# Side-chain swaps in a minibinder for a DUF4911 protein

The target is a DUF4911 domain-containing protein from Halanaerobium.

Target sequence: MENTLKLRYKVDPKQINYIDMIIKAYEGIGIVNVDHDKKGEIWIDVTRGTKKEVKAVMEDLGKQFTVELISEP

Starting minibinder: GPPLSLPDAISRAAERFADAVQRGDLSRFFSDGLTFTREDIENHLEMFRDFAEKNPGNEALDTAVEILEEKLNQ

Computed backbone of the complex, before any changes:
Amino acid sequence: MENTLKLRYKVDPKQINYIDMIIKAYEGIGIVNVDHDKKGEIWIDVTRGTKKEVKAVMEDLGKQFTVELISEP
Amino acid sequence: GPPLSLPDAISRAAERFADAVQRGDLSRFFSDGLTFTREDIENHLEMFRDFAEKNPGNEALDTAVEILEEKLNQ
Repeated sequence: MENTLKLRYKVDPKQINYIDMIIKAYEGIGIVNVDHDKKGEIWIDVTRGTKKEVKAVMEDLGKQFTVELISEP
Repeated sequence: GPPLSLPDAISRAAERFADAVQRGDLSRFFSDGLTFTREDIENHLEMFRDFAEKNPGNEALDTAVEILEEKLNQ
């Protein structure tokens, strides 16, 4: 991943693996990382070119379970 | 090409997950730092079943669900 931006989310911890699978299915839009110090917190490494698409995917997933955007650059 | 839709992304995820489960190759399927249990397989199967019901006629998704169901019965 080139120069990356970090989208930070608080999610239902049981759904982190599902989120990982879904993001990977788009191939190359982002990489999911787990913050092991803060339960349910993840960040997704994105580029300027993929940020909007990843946010849209996360918003759509948020219709099914808790997905809260904490911060974005 | 056009961006991948969420339904297509879910179908692709289901196919890849079912394939990994069938091969017994889950140790590197998820991103670094993520753990995985049989309960996770059951939860994901339930989610894929629900999606398949709402999106009939998706053969790839149906096949993935069948593979996962078969493995859970072993």

All structures and binding effects here are computed predictions, not measurements.

## Round 1: R12V, F17I and F29S

Does the R12V, F17I, F29S variant at least equal the running best, for now the starting design? No, it is predicted to fall far short. The binder's original Arg12 forms a salt bridge with target Glu27, while Phe17 and Phe29 rest against target Met21. The variant has no reliable bound model, so the loss cannot be traced to one swap.

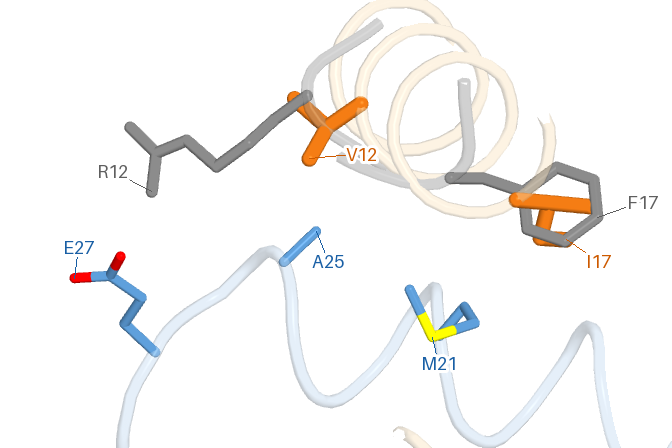
R12V and F17I, old side chains in gray and new in orange, appear with target Met21, Ala25 and Glu27 in blue. In every panel, a dashed line is a polar contact in that particular model; the discussion ignores those that don't recur across predictions.

## Round 2: D32T

Is the D32T variant worth pursuing for binding? Not as it stands; predicted binding is about unchanged. Binder Asp32 has no stable partner, whereas Thr32 meets target Ile16, Asp20 and Val34 and hydrogen-bonds to Asn17. Losses nearby may cancel that gain: binder Leu34 leaves target Asp20, and binder Thr35 loses its backbone bond to target Asn17. The starting design stays.

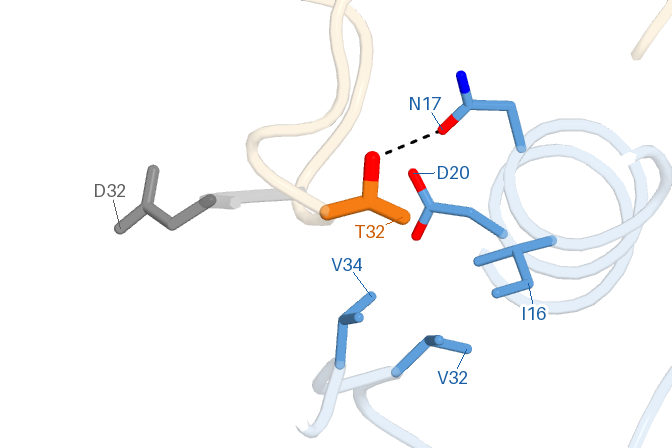
D32T is shown near target Ile16, Asn17, Asp20 and Val34, with the old binder overlaid on the new pose.

## Round 3: L6K, R16W and F36I

Is the L6K, R16W, F36I variant a weaker or stronger partner? Far weaker, the prediction says. Beforehand, binder Leu6 touches target Asp60, binder Arg16 pairs with target Glu27, and binder Phe36 grazes target Asn17. No dependable complex emerges afterward. Removing the Arg16 salt bridge may contribute, but the swaps are not separated.

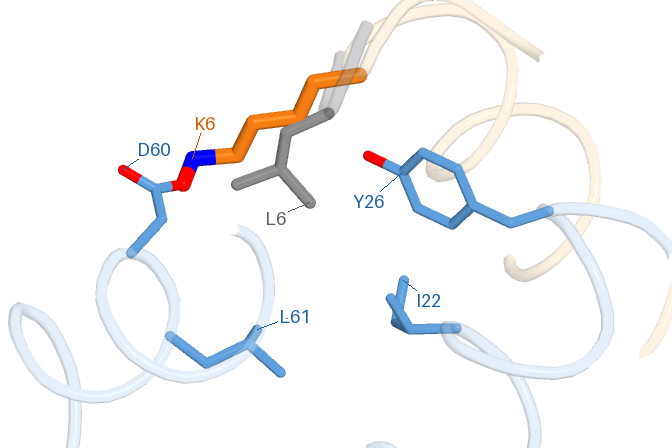
L6K appears with target Ile22, Tyr26, Asp60 and Leu61.

## Round 4: G33T

I need a binder at least as good as the running best. Does G33T clear that bar? No, it is predicted to miss by a wide margin. The backbone of binder Gly33 hydrogen-bonds to target His36, and the variant cannot be placed with confidence. Glycine allows backbone angles that threonine resists, which this loop may need.

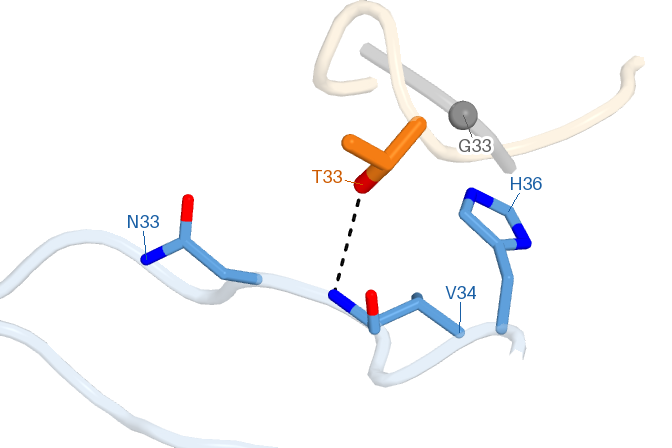
G33T is shown beside target Asn33, Val34 and His36.

## Round 5: R12A

Is R12A worth pursuing? No, it is predicted to bind much worse. From the binder's first helix, Arg12 lies against target Ala25, hydrogen-bonds to its backbone and forms a salt bridge with Glu27. Short, uncharged alanine does none of this, which probably explains the drop. Binder Phe30 and Leu34 also lose contacts.

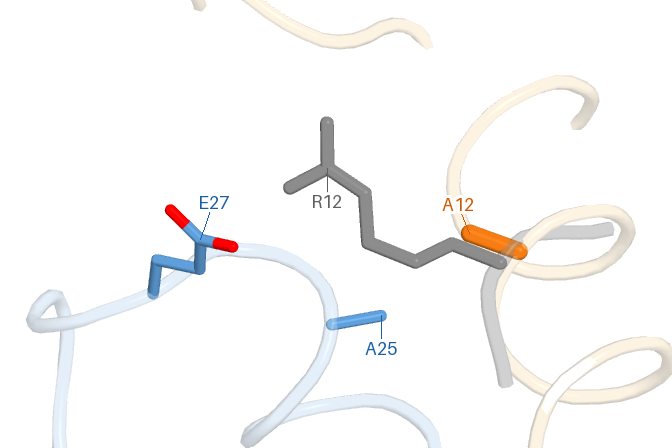
R12A appears with target Ala25 and Glu27.

## Round 6: L4M, P7R and T35D

Do L4M, P7R and T35D make a weaker or stronger partner? Weaker, by prediction. Binder Met4 keeps leucine's contact with target Tyr26 and adds a backbone hydrogen bond, while binder position 7 has no steady partner either way. Binder Asp35 retains the backbone bond to target Asn17. These contacts do not explain the decline.

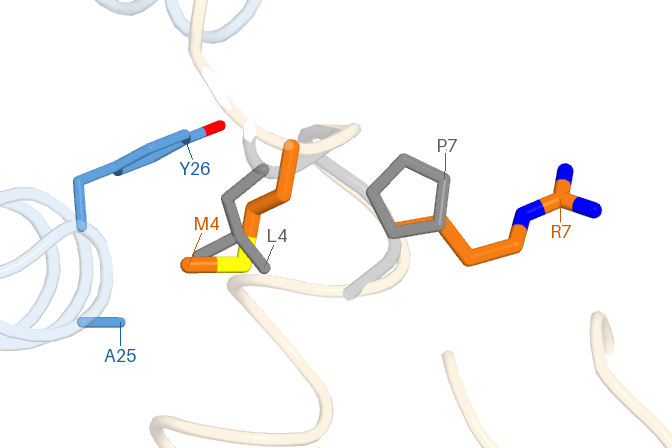
L4M and P7R are shown with target Ala25 and Tyr26.

## Round 7: P3M

Does P3M reach the bar set by the running best? Yes, and it is predicted to surpass it. Pro3, near the binder's N-terminus, only brushes target Glu53, while Met3 settles against both Glu53 and Tyr26. A longer, flexible, nonpolar side chain plausibly covers aromatic surface that proline cannot reach. The P3M variant becomes the running best.

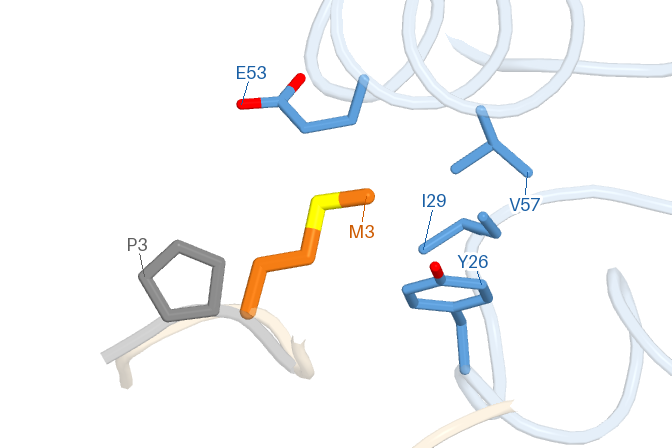
P3M appears with target Tyr26, Ile29, Glu53 and Val57.

## Round 8: T35R

Is T35R worth pursuing for binding? No, its computed binding is far worse. In the binder's central loop, Thr35 makes a backbone hydrogen bond to target Asn17, which Arg35 scarcely reaches. The long, charged side chain may disturb the way the loop presents its backbone.

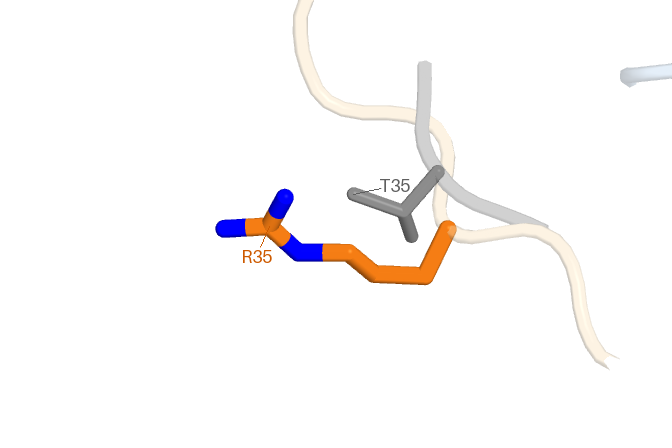
T35R is shown with no target residue close enough to draw.

## Round 9: M3L, L4I and L34I

Is the M3L, L4I, L34I variant a weaker or stronger partner? Apparently neither, as modelled. Binder Leu3 and Ile4 still cover target Tyr26, and binder Ile34 adds target Val32 to leucine's contacts. Binder His44 gains a hydrogen bond to target Asn17 as binder Gly33 loses its own to target His36. Similar nonpolar side chains seem tolerated here, but the swaps are not kept.

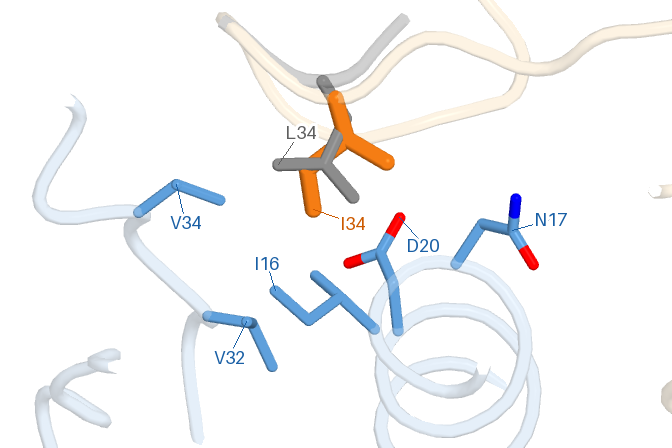
L34I appears with target Ile16, Asn17, Asp20, Val32 and Val34.

## Round 10: L6A, I10R and F48V

Does the L6A, I10R, F48V variant at least match the running best? No, it falls far short in the prediction. Binder Leu6 ordinarily meets target Asp60, binder Ile10 meets target Ile22, and binder Phe48 meets target Tyr18 and Met21. The variant yields no trustworthy pose. Shrinking two nonpolar side chains and placing a charge beside Ile22 could each contribute.

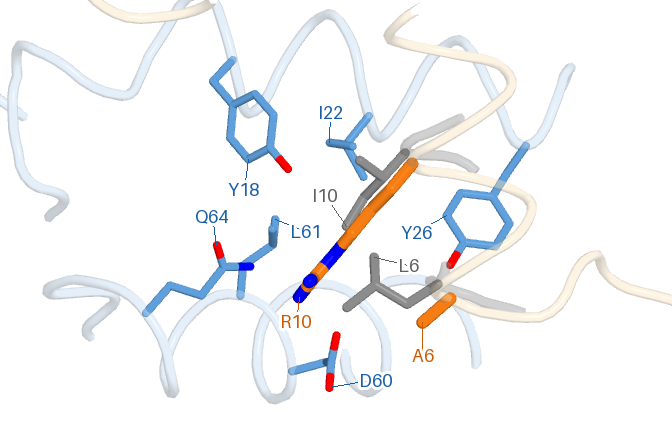
I10R and L6A are shown with target Tyr18, Ile22, Tyr26 and Asp60.

## Round 11: F17L, F30I and S31Q

Is the F17L, F30I, S31Q variant worth pursuing? No, it is expected to bind worse. Binder Leu17 preserves the contact with target Met21, but binder Ile30 gives up phenylalanine's hold on target Asn17, Asp20 and Met21. Binder Gln31 also loses serine's hydrogen bonding to target Asp20. The two loop swaps look the likelier cause, though neither is isolated.

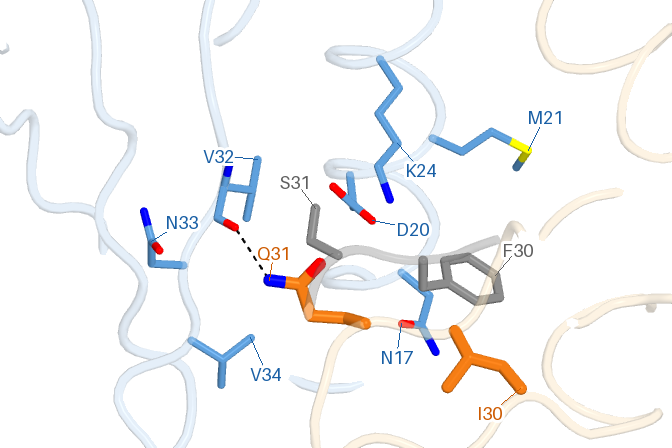
S31Q and F30I appear with target Asn17, Asp20, Met21 and Lys24.

## Round 12: F17L, D32T and I67V

Do F17L, D32T and I67V make a weaker or stronger partner? Stronger, according to the prediction. Unlike aspartate, binder Thr32 nestles against target Ile16, Asp20 and Val34 and hydrogen-bonds to Asn17. Its methyl and hydroxyl groups may suit this mixed patch. Binder Leu17 stays on target Met21, and Val67, in the binder's third helix, has no steady target contact.

Elsewhere, binder Asn43 gains a hydrogen bond to target Gln15, while binder Phe30, Gly33 and Leu34 give up some contact. D32T alone is about neutral in the starting design, so the credit belongs to the combination. All three swaps join P3M in the running best.

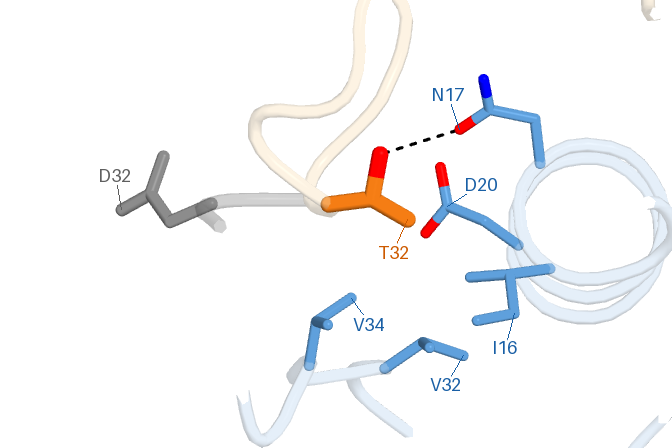
D32T appears with target Ile16, Asn17, Asp20 and Val34, the old binder superimposed on the new pose.

## Round 13: F30W

I need to at least equal the running best. Does F30W manage that? Yes, it is predicted to roughly match it. Binder Phe30 touches target Asn17 and Asp20, while Trp30 keeps only Asn17. The larger ring seems tolerated without adding anything, and Phe30 stays.

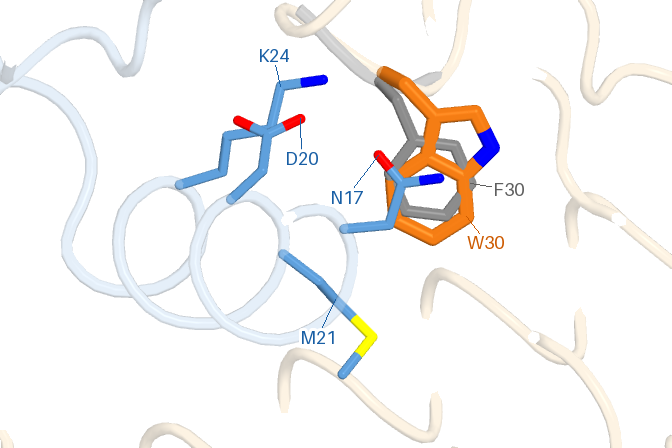
F30W is shown with target Asn17, Asp20, Met21 and Lys24.

## Round 14: L4M, V21L and D62Q

Is the L4M, V21L, D62Q variant worth pursuing? No, its modelled binding is worse. Binder Met4 touches target Tyr26 as leucine does, and binder positions 21 and 62 have no steady partner before or after. The cost may be indirect: despite some new packing, binder Asp40 and Asn43 lose their hydrogen bonds to target Asn17 and Gln15.

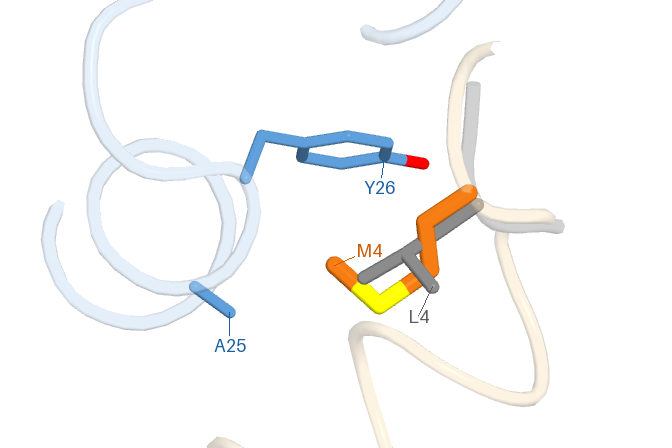
L4M appears beside target Ala25 and Tyr26.

## Round 15: A13F

Is the A13F variant a weaker or stronger partner? Much weaker, as computed. Ala13, in the binder's first helix, sits against target Met21. Phenylalanine also reaches target Lys24, but the pose shifts: binder Arg12 loses its bonds to target Ala25 and Glu27, and binder Leu17 leaves Met21. The ring appears too bulky for this spot, despite new contacts elsewhere.

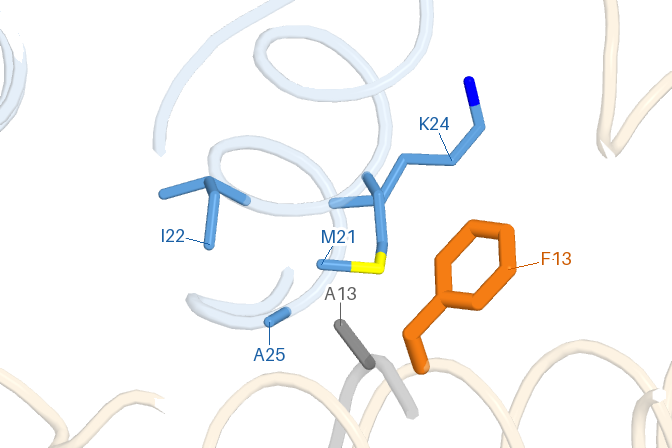
A13F is shown with target Met21, Ile22, Lys24 and Ala25.

## Round 16: A13W, L17D and L34S

Does the A13W, L17D, L34S variant measure up to the running best? No, it is predicted to fall far below it. Binder Ala13 and Leu17 normally touch target Met21, and binder Leu34 covers target Ile16 and Val34. No convincing complex is found for the variant. Crowding, a buried charge and lost nonpolar packing are all possible causes.

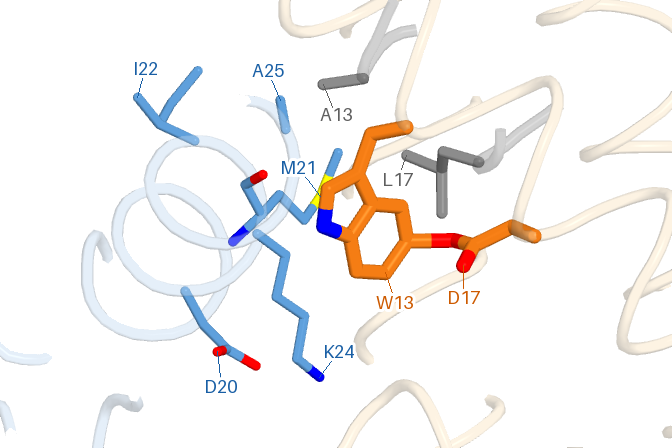
A13W and L17D appear with target Asp20, Met21, Ile22, Lys24 and Ala25.

## Round 17: A13M, F29I and T32I

Is the A13M, F29I, T32I variant worth pursuing? No, predicted binding is far worse. Binder Met13 spreads across target Tyr18, Met21 and Ile22, while binder Leu17 loses Met21, again suggesting crowding. Binder Ile29 keeps phenylalanine's contacts. Binder Ile32, lacking a hydroxyl, loses the hydrogen bond to target Asn17 and only skims threonine's patch. Positions 13 and 32 are both suspects.

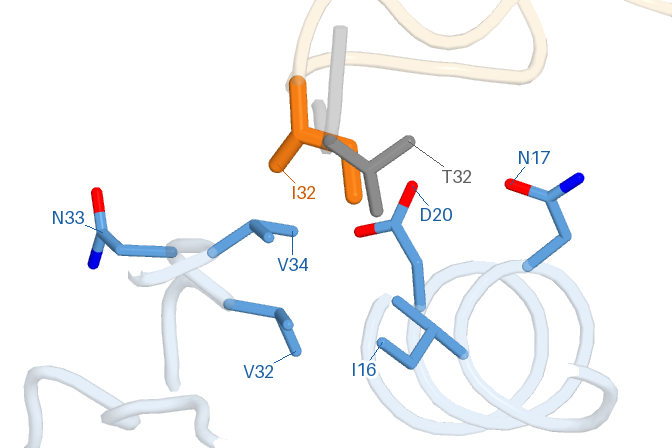
T32I is shown with target Ile16, Asn17, Asp20 and Val34.

## Round 18: L17V

Does L17V make a weaker or stronger partner? Far weaker, in the prediction. Binder Val17 still touches target Met21, and binder Arg16 gains a hydrogen bond to the backbone of target Lys24 as binder Phe29 loses its bond to that residue. This hardly explains so large a drop. Valine's shorter reach and poorer fit in helices may matter, and Leu17 stays.

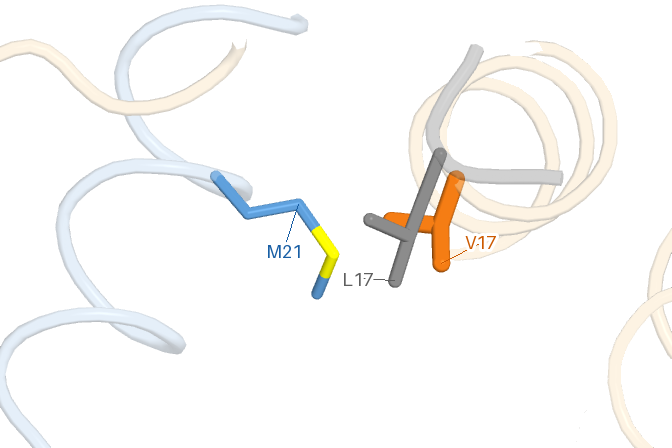
L17V appears beside target Met21.

## The design with P3M, F17L, D32T and I67V

The overall best comes from round 12 and is predicted to bind far better than the starting design.

Final sequence: GPMLSLPDAISRAAERLADAVQRGDLSRFFSTGLTFTREDIENHLEMFRDFAEKNPGNEALDTAVEVLEEKLNQ

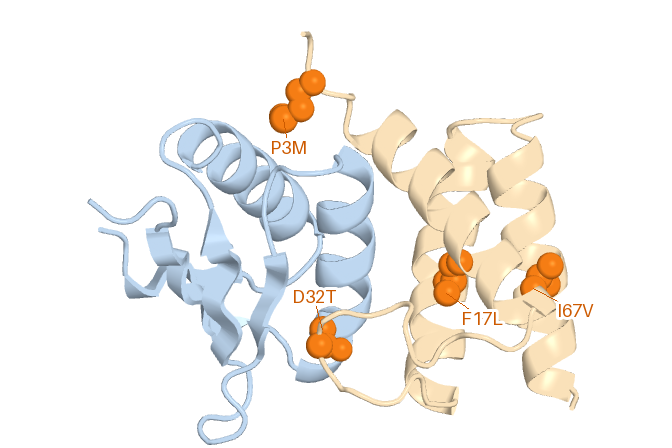
The whole final complex shows the target in pale blue and the binder in pale orange, with side chains changed from the start as orange spheres.

## What this target wants from a binder

The predictions favor nonpolar cover around target Met21, which is contacted by binder Ala13, Leu17, Phe29, His44 and Phe48. Position 13 appears to need a small side chain, and position 17 accepts leucine or phenylalanine but fares badly with valine. Methionine at binder position 3 improves on proline, joining Leu4 against target Tyr26.

They also favor arginine at binder position 12, engaging target Ala25 and Glu27. Binder Arg16 pairs with Glu27 too, though it is never changed alone. Facing target Ile16, Asn17, Asp20 and Val34, the preferred binder loop has an aromatic residue at 30, Ser31, Thr32, Gly33, leucine or isoleucine at 34, and Thr35. The evidence is most direct for Gly33 and Thr35.

The clearest things to avoid in the binder are bulk at 13, loss of Arg12, valine at 17, threonine at 33 and arginine at 35. Charges facing target Met21 or Ile22 also look unfavorable in the predictions, although that evidence comes only from combined swaps.